# Shaping a nanobody interface with mycothiol acetyltransferase

Mycothiol acetyltransferase catalyses the last step in the synthesis of mycothiol, a protective thiol of actinobacteria. The site considered here spans helices, strands and loops, and mixes aromatic side chains with charged ones.

Target sequence: MSAEALPTVTVRPVRDVDAEALGRVHAKCWHETYDHLISTATLEAVSPKRLAELWTHWASQGEEYRMSAALVDGEIVGFVGSGPARDDNPPAERELYFIYLLDAWHGTGIGQRLFEAAVAAGERCYLWVAEDNPRAHRFYARNGFTLDGASQQEPFLGETIKEVRFVR

Starting nanobody: QLQLVESGGGLVQPGGSLRLSCEASGFLSSNDSSYWYRQAPGKQRELVAFIKPRDRIDYADSVKGRFTISRDNAKNTVYLQMNSLRPEDTAIYYCVTVKYRRSLSEIYWGKGTPVTVSS

Computed backbone of the complex, before any changes:
């Protein structure tokens, strides 16, 4: 298992054919990320098939959206999406919509490669992240993001999650 | 779950007009994105028009100048005004709404409404 050659890591734009695998990985990433904020029953009710439909949608979007997957030995382990700001009066024109990586692959540099596929060097960008997600906060701080003081309460999977905004 | 119901399709002569409606069962906001797609028999589904947050609107080249997408938030309805219709506009038209969420979007499809442009 660990005695073989280094795994092949690829980061590339998502394809239509990736949608089902992305749906499954997305659901697992949510389970791993939000198990302290969202009940297990609610997380288990998340449909990988519904998420795959969303990924089919994102795969069909134009060049202003940057949607990429990370693969290890051909298997999807994470994903990222960015595009035009969705909020009124945004602090930047690019919004990082999401970045997720399965727990097993944290601390390997893959998350950084995903981020760089979605947000160019020196590009201004903003994002919303759960206040109670310290790993994500450290990741964004390392990438030059700072809290700008904005916060909001957002419905998510039957709960209300406090989110805070980072800007770079 | 949000349901989308399209209406306003039917048979129309070339050069005629139709207005499609897509009524949502719940609230739509200016932060949601809505799309019209169409699929002709034997062809792949294609984008026709969209309206996205901050009123970003665009159209497929084949319909620019003839079709207009709009929305009425008070009625939770998205419209597609189709003018100067041609036989090649014949298709089933689908409404799609992607509801805005900070960390995730939810996508909903209507069942479609047929449009036939024929003499």
């Amino acid at each position: 298992m660990s005695a073989e050659a280094l795994p092949t890591v690829t980061v590339r734009p998502v394809r239509d054919v990736d949608a089902e695998a992305l749906g499954r990985v997305h659901a697992k990433c949510w389970h791993e990320t939000y198990d302290h904020l969202i009940s297990t029953a609610t997380l288990e009710a998340v449909s990988p098939k519904r998420l795959a439909e969303l990924w089919t949608h994102w795969a069909s979007q134009g060049e202003e959206y940057r949607m990429s997957a990370a693969l290890v030995d051909g298997e999807i382990v994470g994903f990222v999406g960015s595009g035009p700001a969705r909020d009124d009066n945004p602090p930047a024109e690019r919004e990082l919509y999401f970045i997720y990586l399965l727990d097993a692959w944290h601390g390997t540099g893959i998350g950084q490669r995903l981020f760089e596929a979605a947000v160019a060097a020196g590009e201004r960008c903003y994002l919303w992240v759960a206040e109670d997600n310290p790993r994500a906060h450290r990741f964004y701080a390392r990438n030059g993001f700072t809290l700008d003081g904005a916060s909001q309460q957002e419905p998510f999977l039957g709960e209300t999650i406090k989110e805070v905004r980072f800007v770079r | 779950q949000l349901q989308l119901v399209e209406s306003g399709g039917g048979l129309v002569q070339p050069g005629g007009s139709l207005r499609l409606s897509c009524e949502a069962s719940g609230f739509l906001s200016s932060n949601d994105s809505s799309y019209w797609y169409r699929q002709a028999p034997g062809k792949q589904r294609e984008l026709v028009a969209f309206i996205k947050p901050r009123d970003r609107i665009d159209y497929a080249d084949s319909v620019k100048g003839r079709f207009t997408i709009s929305r009425d938030n008070a009625k939770n309805t998205v419209y597609l005004q189709m003018n100067s219709l041609r036989p090649e506009d014949t298709a089933i038209y689908y409404c799609v709404t992607v509801k805005y969420r900070r960390s995730l979007s939810e996508i909903y499809w209507g069942k479609g409404t047929p449009v036939t442009v024929s003499s």

Every structure and binding outcome described here came from computation, not experiment. Residues are numbered sequentially along each chain, without an antibody numbering scheme. Each candidate was made from the best design so far, and its mutations were carried forward only where stated.

## CDR1 and the target's charged loops

Under Asn31→Arg, predicted affinity for the target rose sharply. The binder's asparagine had hydrogen-bonded to the backbone of target Arg86, whereas arginine formed a salt bridge with target Glu154. A long, positive side chain probably suited these acidic loops, and the mutation was kept.

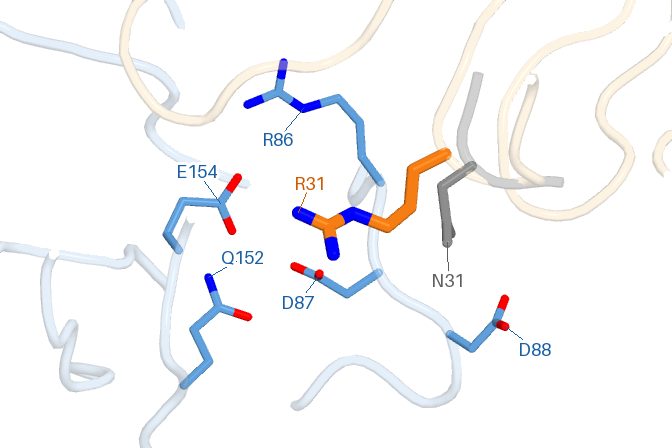
Asn31→Arg near target Arg86, Asp87 and Glu154, with the old side chain in gray, the new one in orange and target residues in blue. In every panel, a dashed line is a polar contact in that particular model; only those that persist from model to model count as bonds in the text.

## Along CDR3

With Tyr100→Asn and Glu106→Leu, modelled binding improved. Binder Asn100 still lay against target Arg86 and added a hydrogen bond to it. At binder position 106, glutamate had only grazed target Arg50, while leucine settled against target Val46. Binder Arg101 also gained contact with target Phe156. Either the polar or the hydrophobic change could have helped, and both were carried forward.

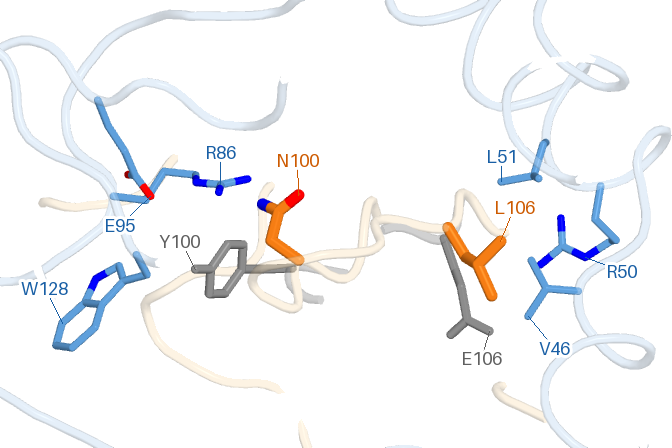
Tyr100→Asn and Glu106→Leu with target Val46, Arg50 and Arg86.

The Ser103→Asp candidate was predicted to bind about as well as the best design so far. Serine had made little contact, whereas aspartate hydrogen-bonded to the target's Tyr34 and Tyr100 and rested against its Phe98. The cost of stripping water from a carboxylate may have offset these gains. Serine stayed.

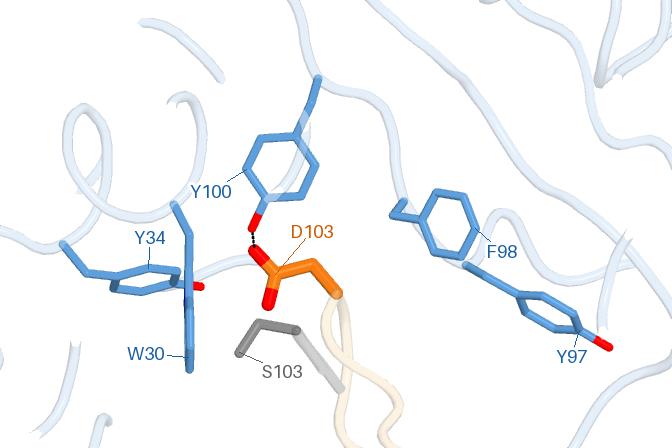
Ser103→Asp among target Tyr34, Phe98 and Tyr100.

Under Leu104→Ile, computed affinity held steady. Both isomers lay against target Trp30 and Phe156, suggesting some tolerance of shape. Binder Arg101 lost contact with target Phe156, and binder Arg102 its salt bridge to target Asp87, at no evident net cost. Leucine was retained.

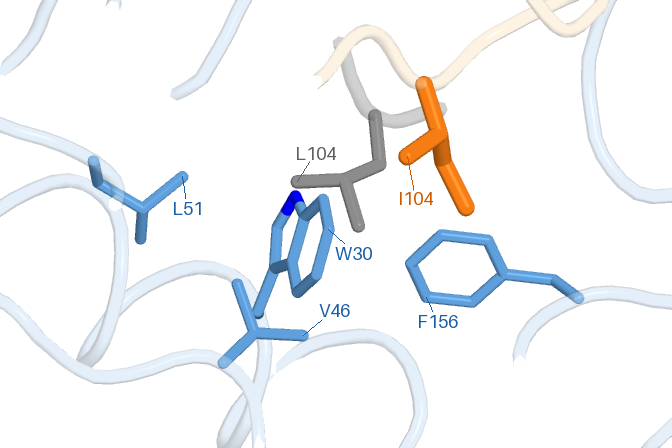
Leu104→Ile beside target Trp30 and Phe156.

With Arg101→Asn and Arg102→Gly, predicted binding improved. Binder Asn101 preserved the contact with target Phe156 and hydrogen-bonded to the backbone of target Pro155. Binder Arg102 had formed salt bridges with the target's Asp87 and Glu154 and touched its Trp128, Gln152 and Glu163; glycine offered just a backbone hydrogen bond to target Arg86. The contacts alone did not explain the gain, though glycine may have let the loop sit more comfortably. Both mutations were kept.

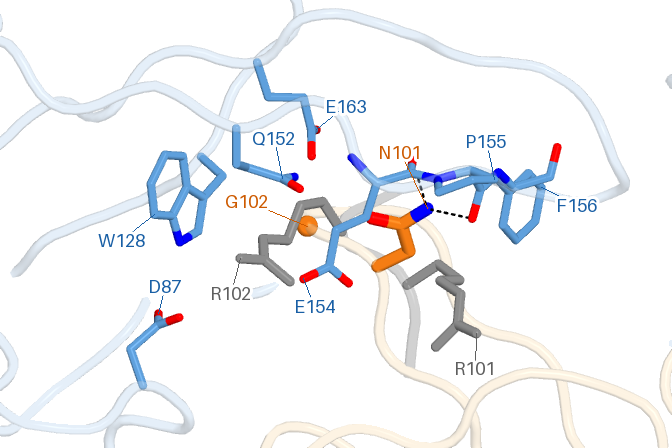
Arg101→Asn and Arg102→Gly with target Asp87, Glu154, Pro155 and Phe156.

The Val98→Ala candidate was expected to bind more loosely than the best design so far. Valine had rested against target His57, which alanine scarcely reached. The shorter side chain probably left a gap beside the ring.

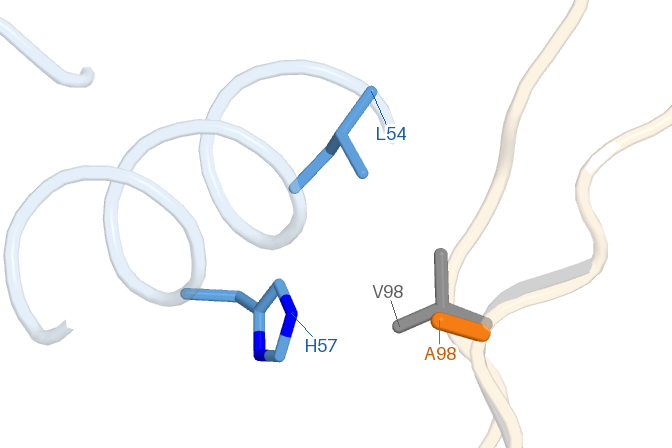
Val98→Ala beside target Leu54 and His57.

## CDR2, CDR3 and the target's aromatic residues

Under Lys52→Asn and Leu104→Val, predicted affinity fell steeply. In CDR2, asparagine preserved lysine's hydrogen bonds to target Gln61 and Tyr65 but removed a positive charge. Binder Val104 still met the target's Tyr34 and Phe156 but no longer its Trp30. Among other shifts, binder Tyr35 traded a hydrogen bond with target His57 for one with target Trp58. Lost charge, shorter reach or both could have been responsible.

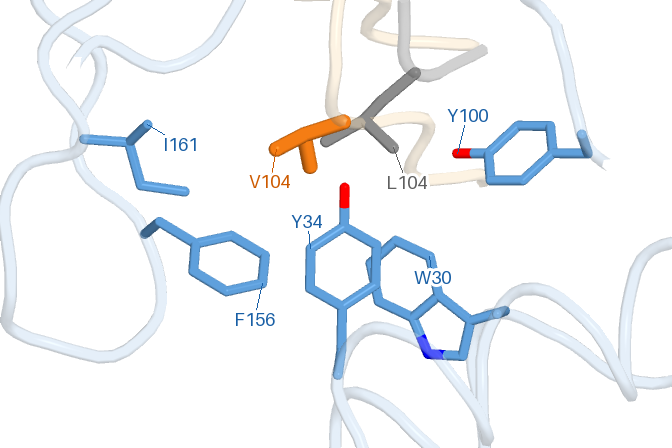
Leu104→Val among target Trp30, Tyr34 and Phe156.

With Asn101→Leu and Leu104→Asn, modelled binding was essentially unaffected. Binder Leu101 gave up the hydrogen bond to target Pro155, and binder Leu106 lost contact with target Val46 and Phe156. However, binder Asn104 hydrogen-bonded to target Trp30, Tyr34 and Tyr100, illustrating that aromatic residues can also accept polar partners. Gains and losses may have cancelled, and neither mutation was kept.

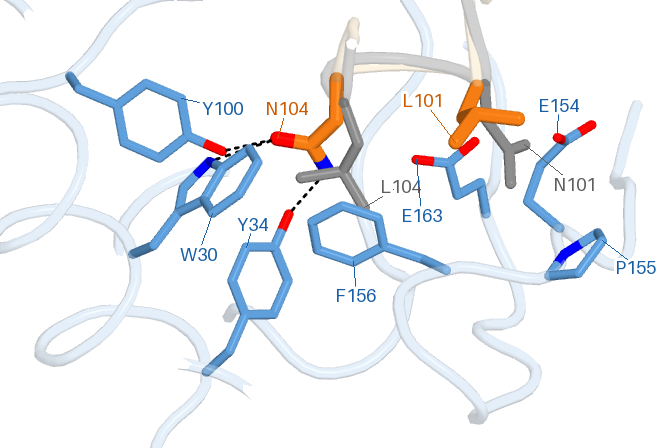
Asn101→Leu and Leu104→Asn with target Trp30, Tyr34, Tyr100 and Pro155.

## Across the target's loops and helices

The candidate carrying Arg31→Tyr and Tyr108→Gly was predicted to bind far more loosely than the best design so far. In that design, binder Arg31 lay against target Arg86 and formed a salt bridge with target Asp87, while binder Tyr108 only skimmed the target. The candidate could not be placed reliably, so loss of the charge pair was only a possible cause.

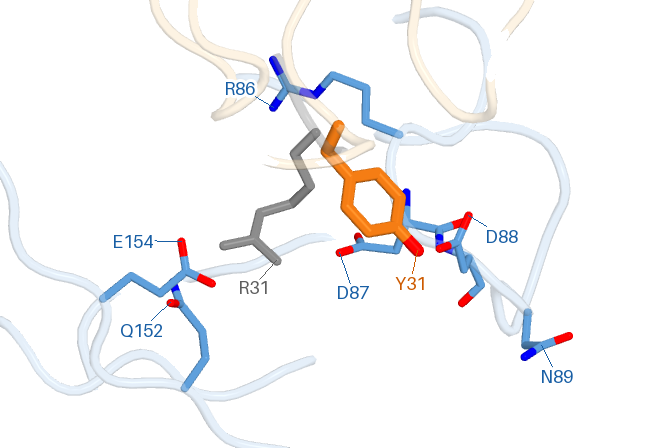
Arg31→Tyr, laid onto the earlier design's pose, near target Arg86 and Asp87.

Under Ser30→Arg and Ser105→Arg, computed affinity went down. Binder position 30, previously at the edge of contact, gained a salt bridge to target Asp88. Binder Ser105 had sat against target Trp58; arginine instead reached target Tyr97 and Phe98 and brought its charge close to target Arg86. Repulsion between these arginines may have outweighed the new contacts.

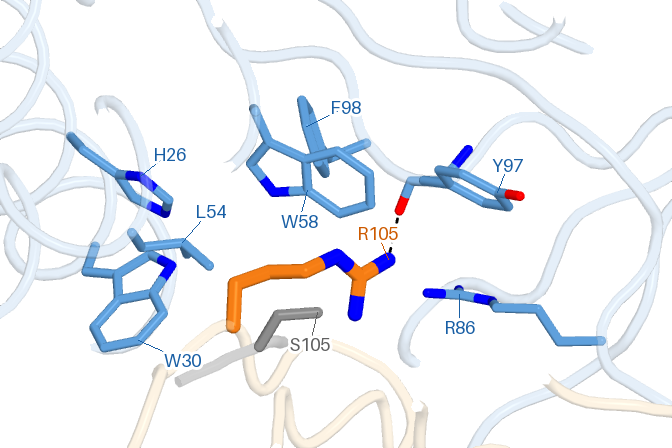
Ser105→Arg among target Trp58, Arg86, Tyr97 and Phe98.

With Arg54→Phe and Leu106→Tyr, predicted binding suffered badly. Binder Arg54 had formed a salt bridge with target Glu93, and binder Leu106 had nestled among target Trp30, Val46, Phe156 and Leu157. No dependable model of the new complex emerged. Phenylalanine cannot form a salt bridge and tyrosine might crowd the hydrophobic cluster, but both explanations remained conjecture.

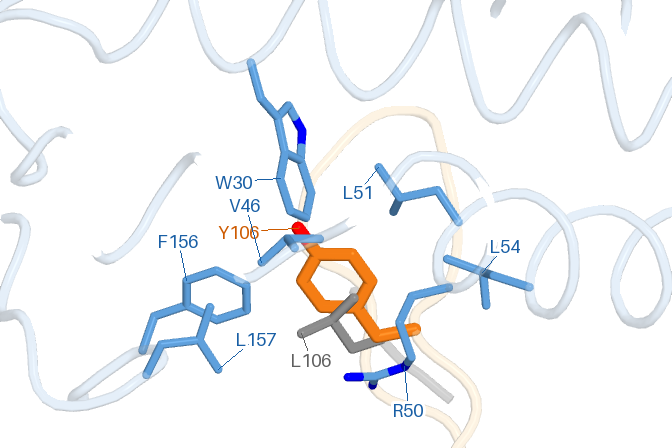
Leu106→Tyr, laid onto the earlier design's pose, with target Trp30, Val46, Phe156 and Leu157.

The candidate with Lys52→Trp and Val98→Leu was expected to bind much more weakly than the best design so far. Tryptophan lay against target His57, Gln61 and Tyr65 without making lysine's hydrogen bonds. Binder position 98 shifted its contact from target His57 to target Leu54 and Trp58, and binder Asn101 lost target Phe156. The added bulk may have unsettled the wider fit.

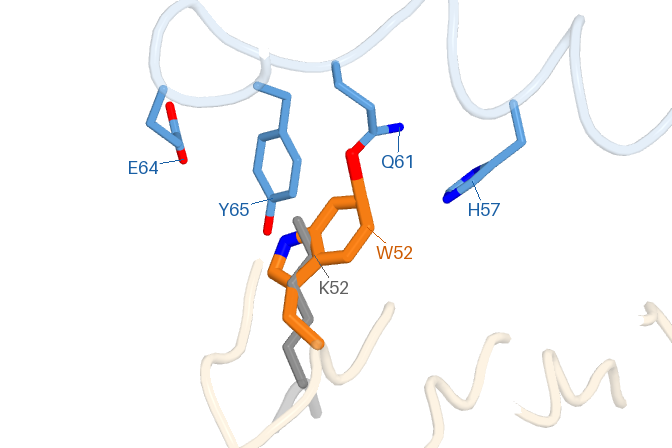
Lys52→Trp beside target His57, Gln61, Glu64 and Tyr65.

Under Arg31→Lys and Lys52→Asn, predicted affinity dropped sharply. Binder Lys31 lost contact with the target's Arg86 but formed salt bridges with its Asp87 and Glu154. Binder Asn52 kept the hydrogen bond to target Tyr65 and lost that to target Gln61, while binder Val98 and Ile107 came away from target His57. Both candidates containing Lys52→Asn had now fared very poorly, which cast suspicion on that mutation without isolating it.

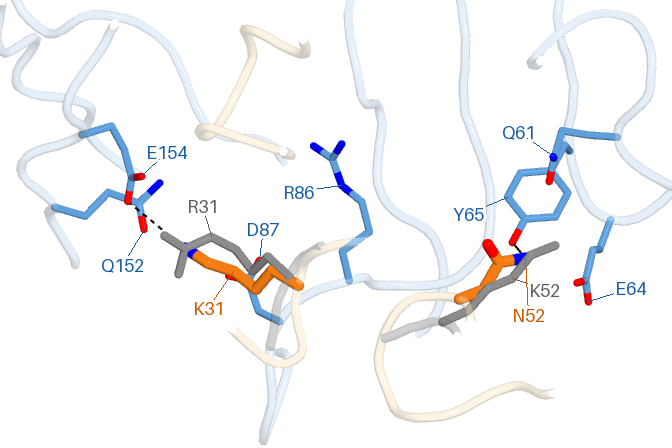
Arg31→Lys and Lys52→Asn with target Gln61, Tyr65, Asp87 and Glu154.

With Ser105→Gly and Leu106→Ile, modelled binding suffered greatly. Glycine gave up serine's contact with target Trp58. Isoleucine still touched the target's Trp30 and Leu157 but missed its Val46 and Phe156. A floppier loop, a poorer hydrophobic fit or both could have accounted for the decline.

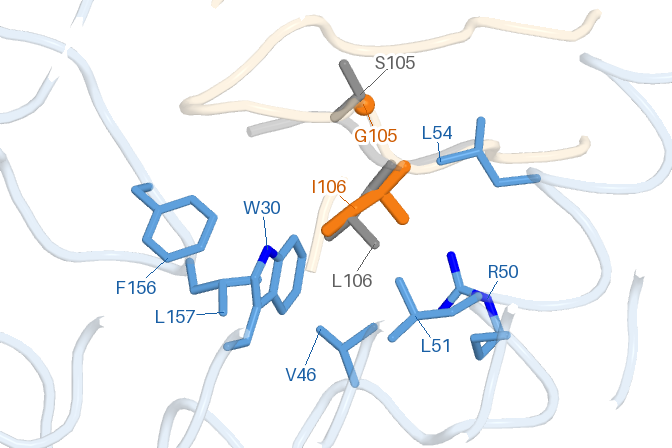
Ser105→Gly and Leu106→Ile near target Trp30, Val46, Phe156 and Leu157.

The candidate bearing Ser105→Val and Ile107→Arg was predicted to be a far looser binder than the best design so far. Binder Ser105 had touched target Trp58, and binder Ile107 had lain along target Glu53, Leu54 and His57, its backbone hydrogen-bonded to target Arg50. The new arrangement was too uncertain to interpret, although either larger side chain might have fitted poorly against this helix.

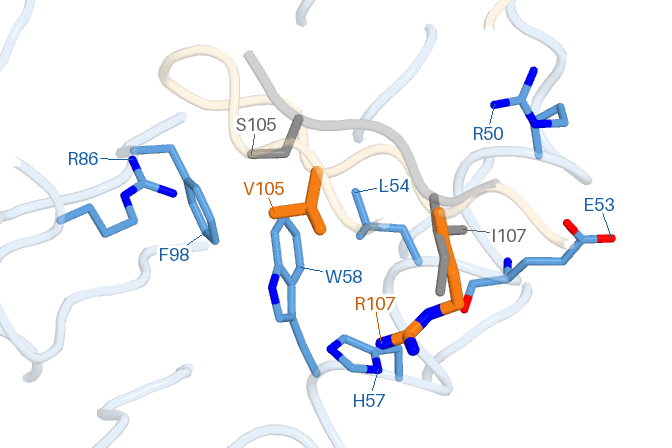
Ser105→Val and Ile107→Arg, laid onto the earlier design's pose, with target Glu53, Leu54, His57 and Trp58.

Under Lys52→Arg and Leu106→Glu, computed affinity declined. Arginine preserved both the charge and the hydrogen bonds to target Gln61 and Tyr65. Glutamate gained a salt bridge to the target's Arg50 but lost leucine's contacts with its Trp30 and Val46, and binder Val98 parted from target His57. Placing a charge in the hydrophobic cluster was a plausible cause, though neither mutation was tested alone.

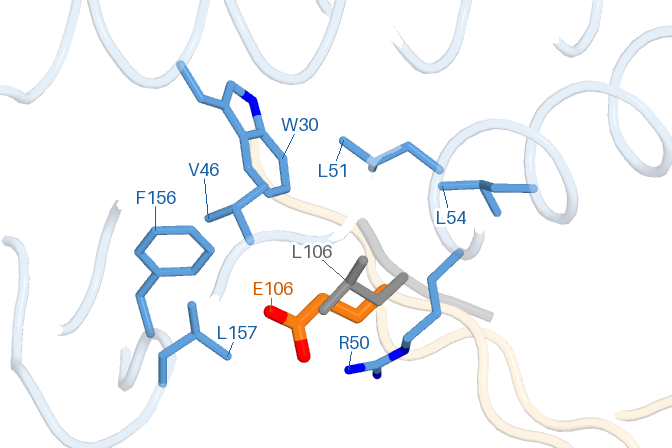
Leu106→Glu among target Trp30, Val46, Arg50 and Phe156.

## The whole interface

The best design overall combined Asn31→Arg, Tyr100→Asn, Arg101→Asn, Arg102→Gly and Glu106→Leu. Its interface was modelled with confidence, and its predicted binding was far better than that of the starting nanobody.

Final sequence: QLQLVESGGGLVQPGGSLRLSCEASGFLSSRDSSYWYRQAPGKQRELVAFIKPRDRIDYADSVKGRFTISRDNAKNTVYLQMNSLRPEDTAIYYCVTVKNNGSLSLIYWGKGTPVTVSS

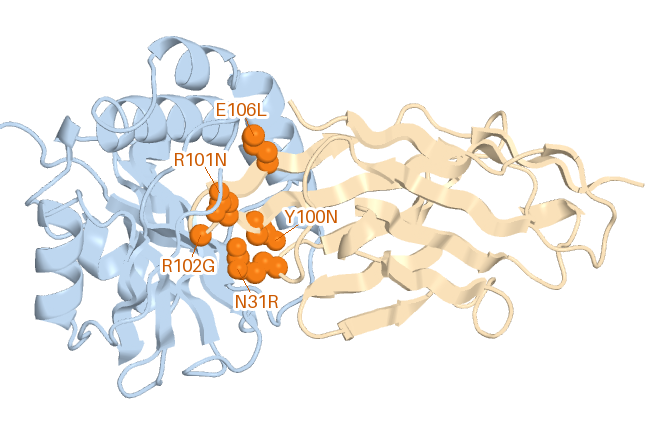
The final complex, with the target in pale blue, the binder in pale orange and side chains that differ from the start as orange spheres.

The predictions favored positive side chains facing the target's acidic loops. Arginine at binder position 31, finally paired with target Asp87, gave the only gain traceable to a single mutation. Binder Arg54 and Arg56 paired with target Glu93 and Glu64, respectively. Lysine appeared preferable at binder position 52, beside target Gln61 and Tyr65, although it was never changed alone.

In CDR3, the predictions favored medium-sized hydrophobic residues: binder Val98 and Ile107 against the helix bearing target His57, and binder Leu106 among target Trp30, Val46, Phe156 and Leu157. Between them they favored compact residues, namely binder Asn100, Asn101, Gly102 and Ser105. Binder positions 103 and 104 tolerated some variation, but extra hydrogen bonds there brought no net gain.

The changes to avoid, by the same predictions, were shrinking binder position 98 and, on the less certain evidence of paired mutations, removing the positive charges at binder positions 31, 52 or 54, replacing the leucine at 106, or placing arginine at 105 close to target Arg86.